# Side-chain replacements in a nanobody against a DUF6673 protein

The target was a bacterial DUF6673 domain-containing protein.

Target sequence: MKAINIEVNRTGFPVTLAGIEFFFDCSTEHIEKYESKYVEVENKLKELDETDSVESQKEALKLGYDVMLGEGAFNQLYEKVPDLLAWINAFFDLSSGIGQNVDEFKKEQEQKSNQLKSKYLSKKSKKKG

Starting nanobody, numbered sequentially along the chain: EVQLVESGGGLVQPGGSLTLSCAASGFKLGGLVDAWYRQAPGKKRELVAGILSKGFKIYMDSVKGRFTISRDNAKNSVYLQMNSLRAEDTAVYYCATAGPGGQFGGAVWGQGTLVTVSS

All structures and binding outcomes here were computed, with no affinity measurements behind them.

## V33->M

In the starting nanobody, the first reference, V33 of CDR1 rested against target F92. Replacing it with methionine was predicted to weaken binding. M33 also reached target I88 and F91, but binder P100 lost target L45. The longer side chain may have disturbed packing elsewhere, and valine stayed.

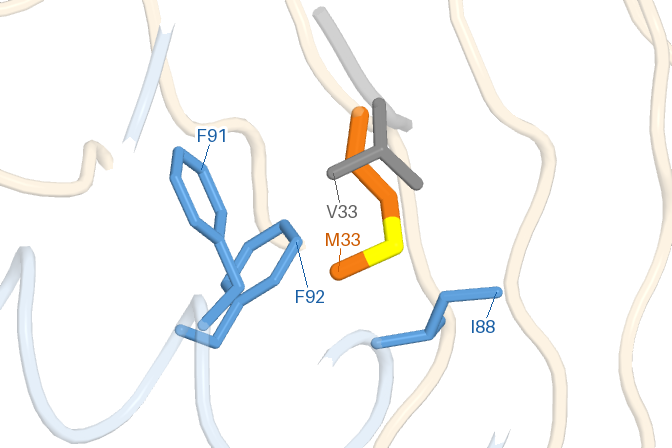
V33->M beside target I88, F91 and F92, with the old side chain gray, the new one orange and target residues blue. Each close-up shows one of several predicted models, with close polar atoms joined by dashes; the description keeps to bonds found in a majority of the models.

## L32->D + P100->L + F104->I

Binder L32 in CDR1 lay against target L45, A60 and F91. In CDR3, P100 met target Y38, V41, E42 and L45, while F104 touched target Y34, E35, V102 and K106. The mutant was predicted to impair binding and was dropped. The nanobody shifted, and D32 kept only target F91 from its hydrophobic partners, adding a hydrogen bond to the target G64 backbone. A charge in such nonpolar surroundings was plausibly costly, though its effect was not isolated.

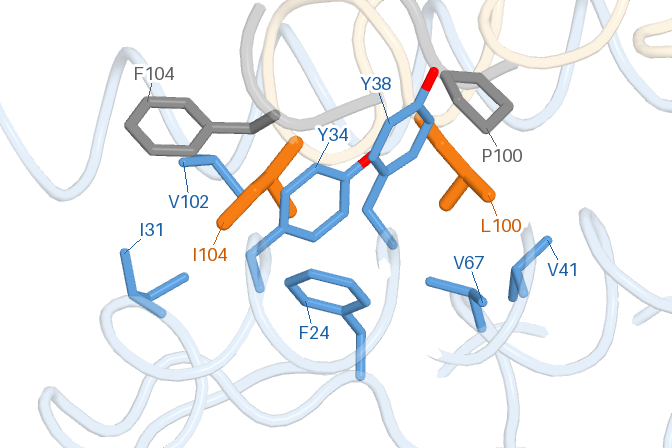
F104->I and P100->L near target I31, Y34, Y38 and V67.

## P100->V

Binder P100, against the target helix around Y38 and V41, was next replaced alone. Predicted binding stayed about the same, so proline remained. V100 only grazed target Y38, suggesting that close packing here contributed little.

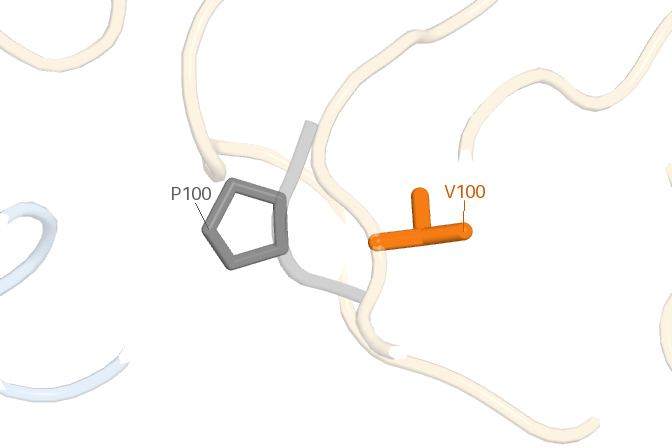
P100->V, with the old binder laid onto the new pose and no target residue close enough to draw.

## G106->R

G106 in the binder's CDR3 made only faint contact with target S95 and G99. Arginine was predicted to strengthen binding, and this mutant became the reference. R106 lay against target G99 and formed a salt bridge with target D103. Reaching this helix with a side chain probably outweighed both the nearby positive charge of target K106 and the contacts that binder F104 lost.

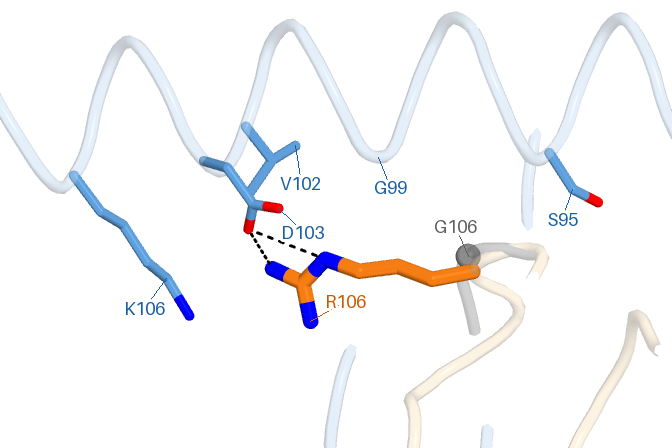
G106->R with target G99, D103 and K106.

## R106->W

Tryptophan then replaced the binder arginine that contacted target G99 and D103. The replacement was predicted to leave binding essentially unchanged, and R106 was kept. W106 gave up the salt bridge but covered target I98, G99 and V102, so nonpolar packing apparently could stand in for charge pairing.

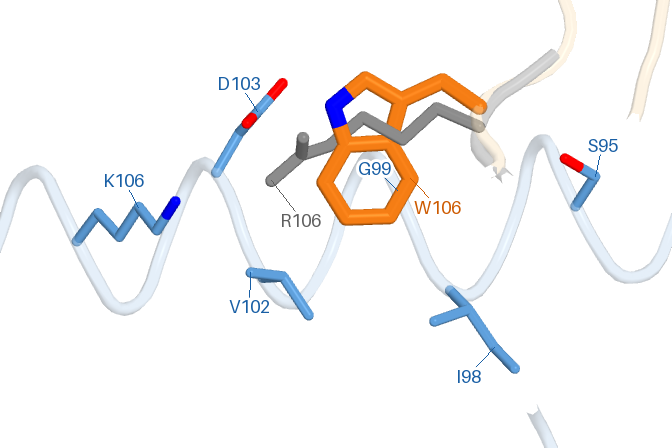
R106->W with target I98, G99, V102 and D103.

## A98->G + G102->A + F104->M

Within the binder's CDR3, A98 touched target F91 and F92, G102 had no stable partner, and F104 leaned on target E35 and Y38. Together, the replacements were predicted to impair binding, leaving the reference in place. G98 scarcely reached the target phenylalanines, A102 found no partner, and M104 retained only target E35. Reduced packing against the target's aromatic rings was a likely cause.

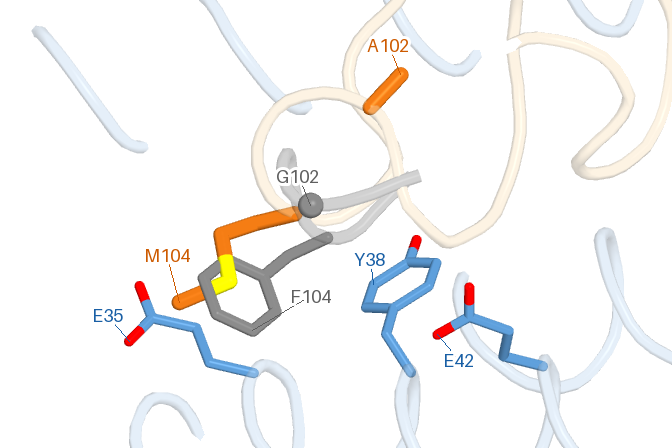
F104->M and G102->A near target E35, Y38 and E42.

## L32->Y + S53->V + K57->G

Binder L32 still sat among target L45, A60 and F91. In CDR2, S53 brushed target L45 and A60, and K57 made no lasting contact. This combination was predicted to improve binding and joined R106 in the new reference.

Y32 preserved leucine's contacts, extended to target V41 and G64, and hydrogen-bonded to the target backbone at A60, L61 and G64. V53 touched the target only lightly, and G57 had no partner. Tyrosine seemed the likeliest contributor, since its ring suits a hydrophobic patch while its hydroxyl can engage backbone groups, but it was never introduced alone.

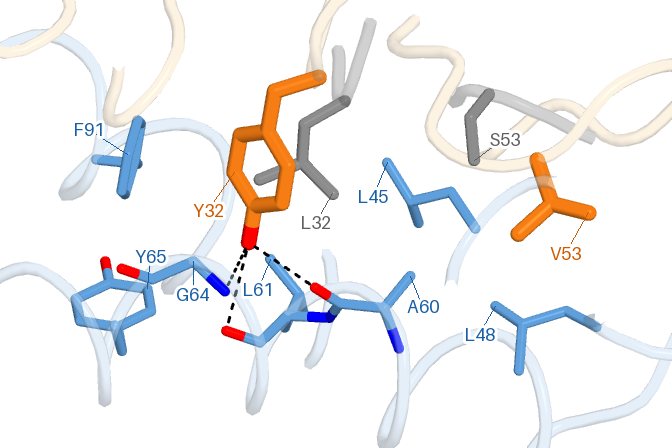
L32->Y and S53->V with target L45, A60, L61, G64 and F91.

## G55->D + F56->T + P100->I

In the binder's CDR2, G55 skimmed target D52, and F56 contacted target D52 and Q57. Binder P100 now spanned a target patch including Y38, V41, M68 and F91. Little change in binding was predicted, and the reference stood. D55 had no stable partner, T56 kept phenylalanine's neighbors, and I100 covered a smaller patch. Neither original ring appeared essential.

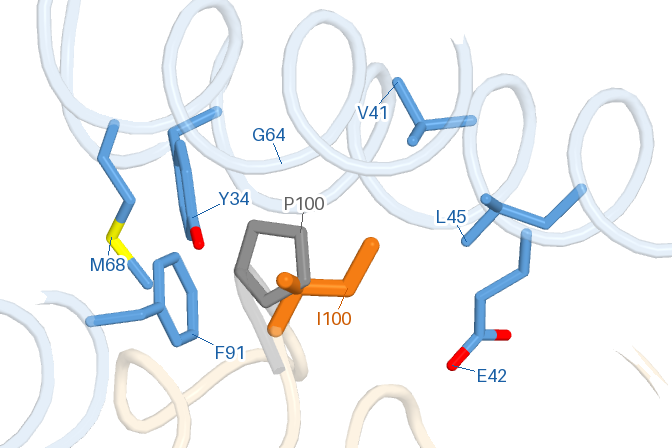
P100->I among target Y34, V41, E42, M68 and F91.

## A96->G + G102->P + F104->L

Binder A96 met target F92, G102 grazed target E35, and F104 lay against target F24, I31, Y34 and V102. The mutant was predicted to bind about as well as the reference and was not adopted. G96 loosened its contact and L104 disengaged, whereas P102 settled against target Y34, E35 and Y38. Gains in one part of CDR3 may have offset losses in another.

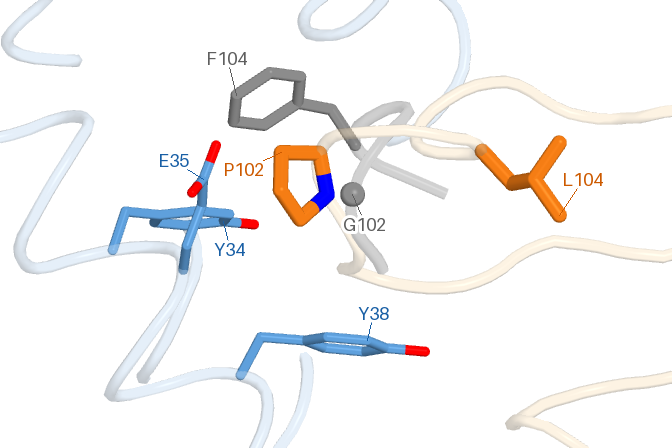
F104->L and G102->P near target Y34, E35 and Y38, with the old binder laid onto the new pose.

## G31->Y + Y32->W + G105->T

Binder G31 lightly touched target Y38, E42 and L45, while Y32 was hydrogen-bonded to the target helix around A60. The backbone of binder G105 bonded to target S95. These replacements were predicted to weaken binding and were discarded. Y31 met target E42, but W32 had no stable contact, and T105 lost the backbone bond. Tryptophan may have been too bulky for the tyrosine site, although the other replacements could have shared the blame.

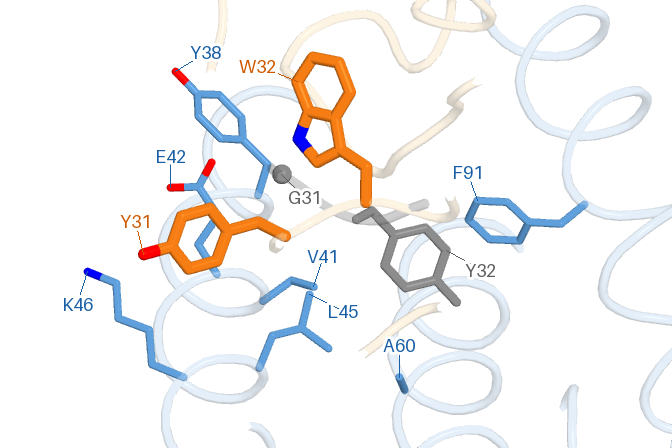
Y32->W and G31->Y near target E42, L45, A60 and F91.

## G102->D

Binder G102, in marginal contact with target E35, became aspartate. This was predicted to have no appreciable effect on binding, and glycine stayed. D102 merely brushed target Y38, consistent with a peripheral position where a charge could remain solvated.

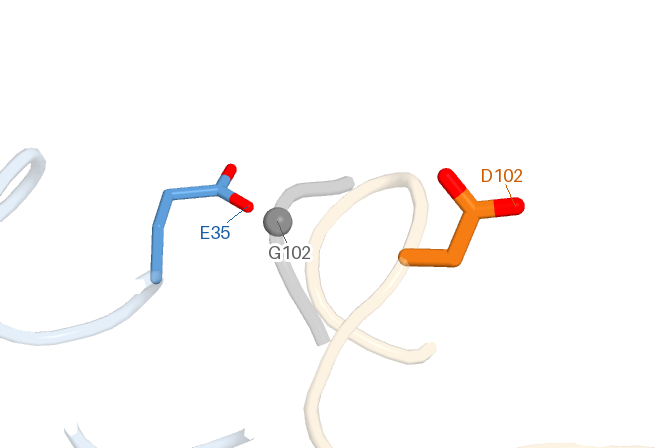
G102->D near target E35.

## L52->S + G55->R + F56->Q

Binder L52 nestled against target A60, L61 and I88. Further along CDR2, G55 grazed target D52, and F56 met target D52 and Q57. The mutant was predicted to impair binding severely and was rejected. Neither S52 nor R55 held a target contact, while Q56 reached target E50 and D52. Because positions 55 and 56 had tolerated other replacements, loss of leucine's hydrophobic packing was the leading suspect.

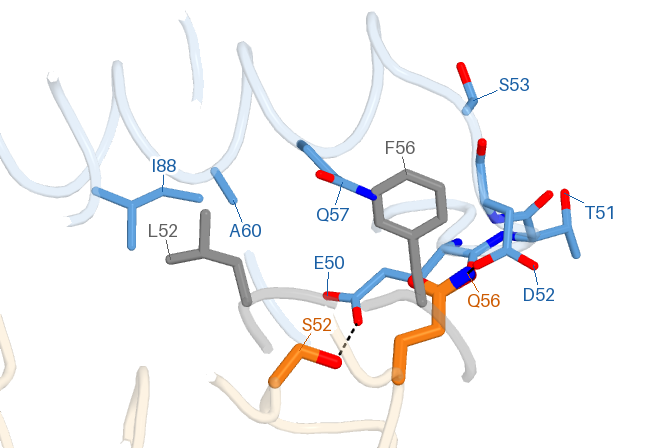
F56->Q and L52->S near target E50, D52, Q57, A60 and I88.

## L52->W + V53->A + P100->L

Here binder L52, on target A60, L61 and I88, was enlarged. V53 had been in light contact around target D49 and S56, and P100 had covered the patch around target V41. Predicted binding held level, so the reference was retained. W52 kept leucine's partners and added a hydrogen bond to target Q57, A53 skimmed target L45, and L100 kept much of proline's patch. Position 52 seemed able to accept extra bulk if its hydrophobic contacts survived.

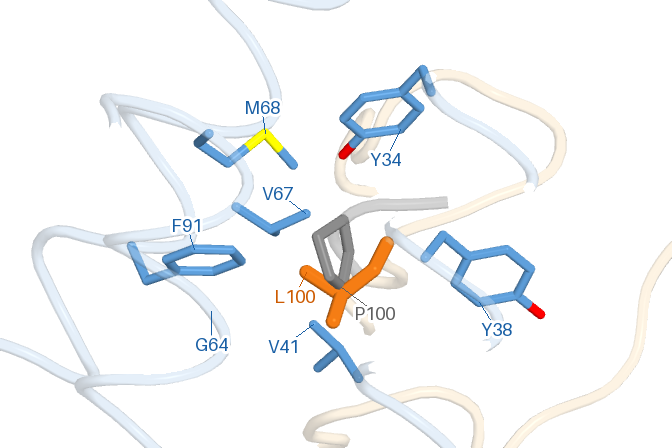
P100->L with target Y34, Y38, V41, G64 and F91.

## F56->T + G105->F + A107->P

Binder F56 lay on target D52 and Q57. In CDR3, G105 offered only a backbone hydrogen bond to target S95, and A107 hardly reached target F92, S95 and S96. The three replacements were predicted to strengthen binding and were carried forward into the reference.

F105 kept the backbone bond and filled a largely hydrophobic site formed by target F24, Y34, M68, I98, G99 and V102. P107 sat more closely on alanine's former neighbors, and binder L52, V53 and T56 made backbone hydrogen bonds to target Q57. Burial of the new ring, stiffening by proline and better seating of CDR2 could all have helped, but their shares were not separated.

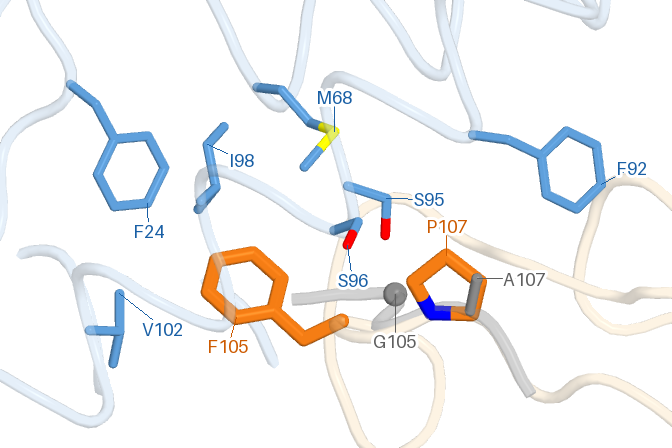
G105->F and A107->P with target F24, M68, F92, S95, I98 and V102.

## A35->L + L52->Q + I58->V

Binder A35 touched target F92, L52 engaged target Q57, A60, L61 and I88, and I58 rested on target Q57, L84, L85 and I88. This mutant was predicted to weaken binding greatly and was set aside. L35 added target I88, but Q52 made only glancing contacts and V58 kept just target L85 and I88. The nanobody shifted, and its Y32 lost hydrogen bonds to target L61 and G64. A polar residue at position 52 was again a plausible cause, as was crowding at position 35.

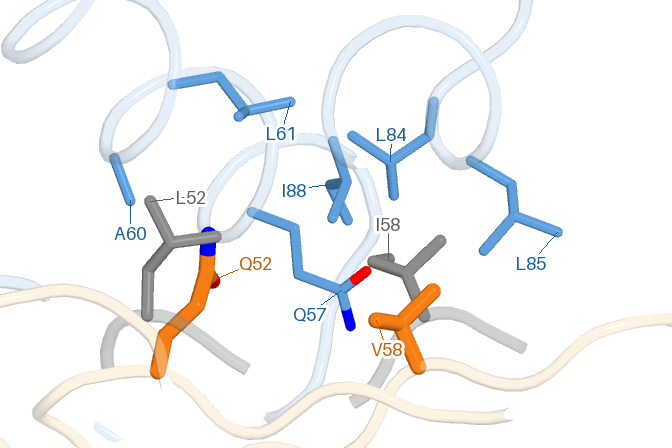
I58->V and L52->Q near target Q57, A60, L61, L85 and I88.

## K54->G + G102->D + R106->D

Binder K54 contacted target D49, partly through a backbone hydrogen bond. G102 brushed target E35, and R106 engaged target G99 and D103. The replacements were predicted to make little difference to binding, and none was kept. G54 preserved the backbone bond, D102 had no stable partner, and D106 only skimmed target S95 and G99. The contacts did not explain why losing the salt bridge cost so little; perhaps neighboring binder F105 now secured this stretch.

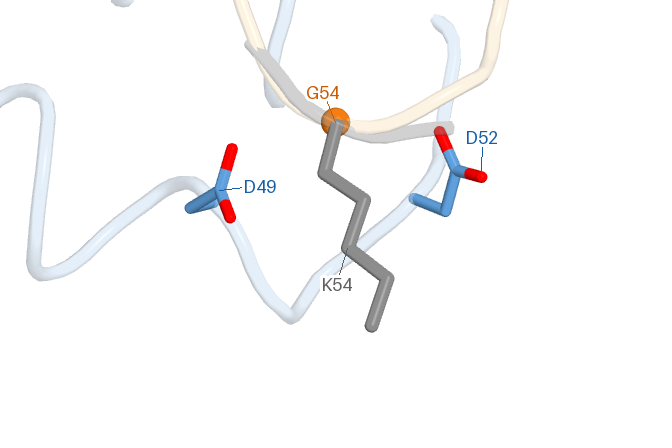
K54->G near target D49 and D52.

## K54->G + I58->V + P100->I

Binder K54 lay against target D49, I58 against target Q57, L84, L85 and I88, and P100 against the patch around target V41. Binding was predicted to remain comparable, and the reference did not change. G54 and V58 maintained the main interactions, while I100 covered less surface but gained a backbone bond to target Y34. Valine's tolerance here suggested that the earlier large loss arose mainly from A35->L, L52->Q or both.

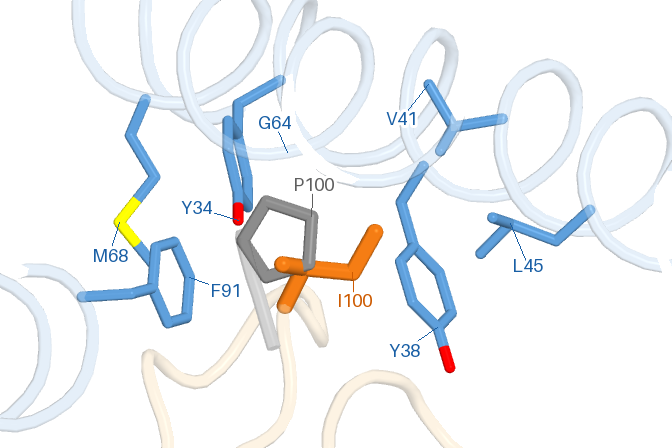
P100->I with target Y34, Y38, V41 and F91.

## The resulting nanobody

The best design carried L32->Y + S53->V + F56->T + K57->G + G105->F + G106->R + A107->P. Together these were predicted to improve binding greatly over the start, with a confidently modelled interface.

Final sequence: EVQLVESGGGLVQPGGSLTLSCAASGFKLGGYVDAWYRQAPGKKRELVAGILVKGTGIYMDSVKGRFTISRDNAKNSVYLQMNSLRAEDTAVYYCATAGPGGQFFRPVWGQGTLVTVSS

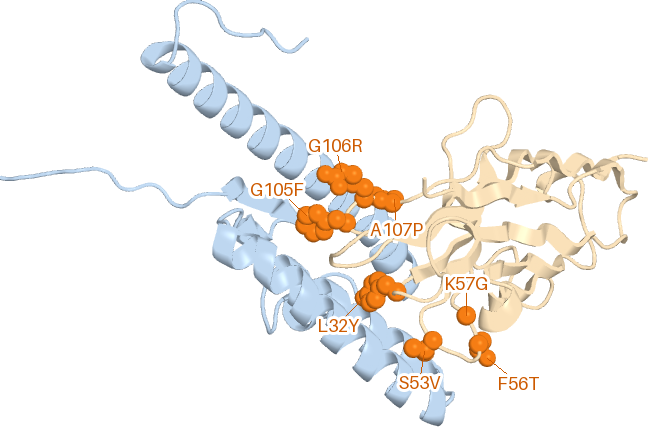
The final complex, with the target pale blue, the binder pale orange and side chains that differ from the start as orange spheres.

## What this target wants from a binder

The predictions favored hydrophobic anchors in all three binder loops: tyrosine at 32, packing near target F91 while bonding to the helix around target A60; leucine or tryptophan at 52, against target A60, L61 and I88; and phenylalanine at 105, near target M68 and I98. Each preference was inferred from combined replacements. Binder V33, A35, Y37, A96, A98 and P107 surrounded target F92, while the CDR2 backbone engaged target Q57.

At binder position 106, arginine was favored over glycine and tryptophan did about as well, though the salt bridge appeared dispensable. Binder positions 54, 56, 100 and 102 accepted quite different side chains.

The predictions disfavored mutants with a polar residue at binder position 52, aspartate or tryptophan at 32, or extra bulk at 33 or 35.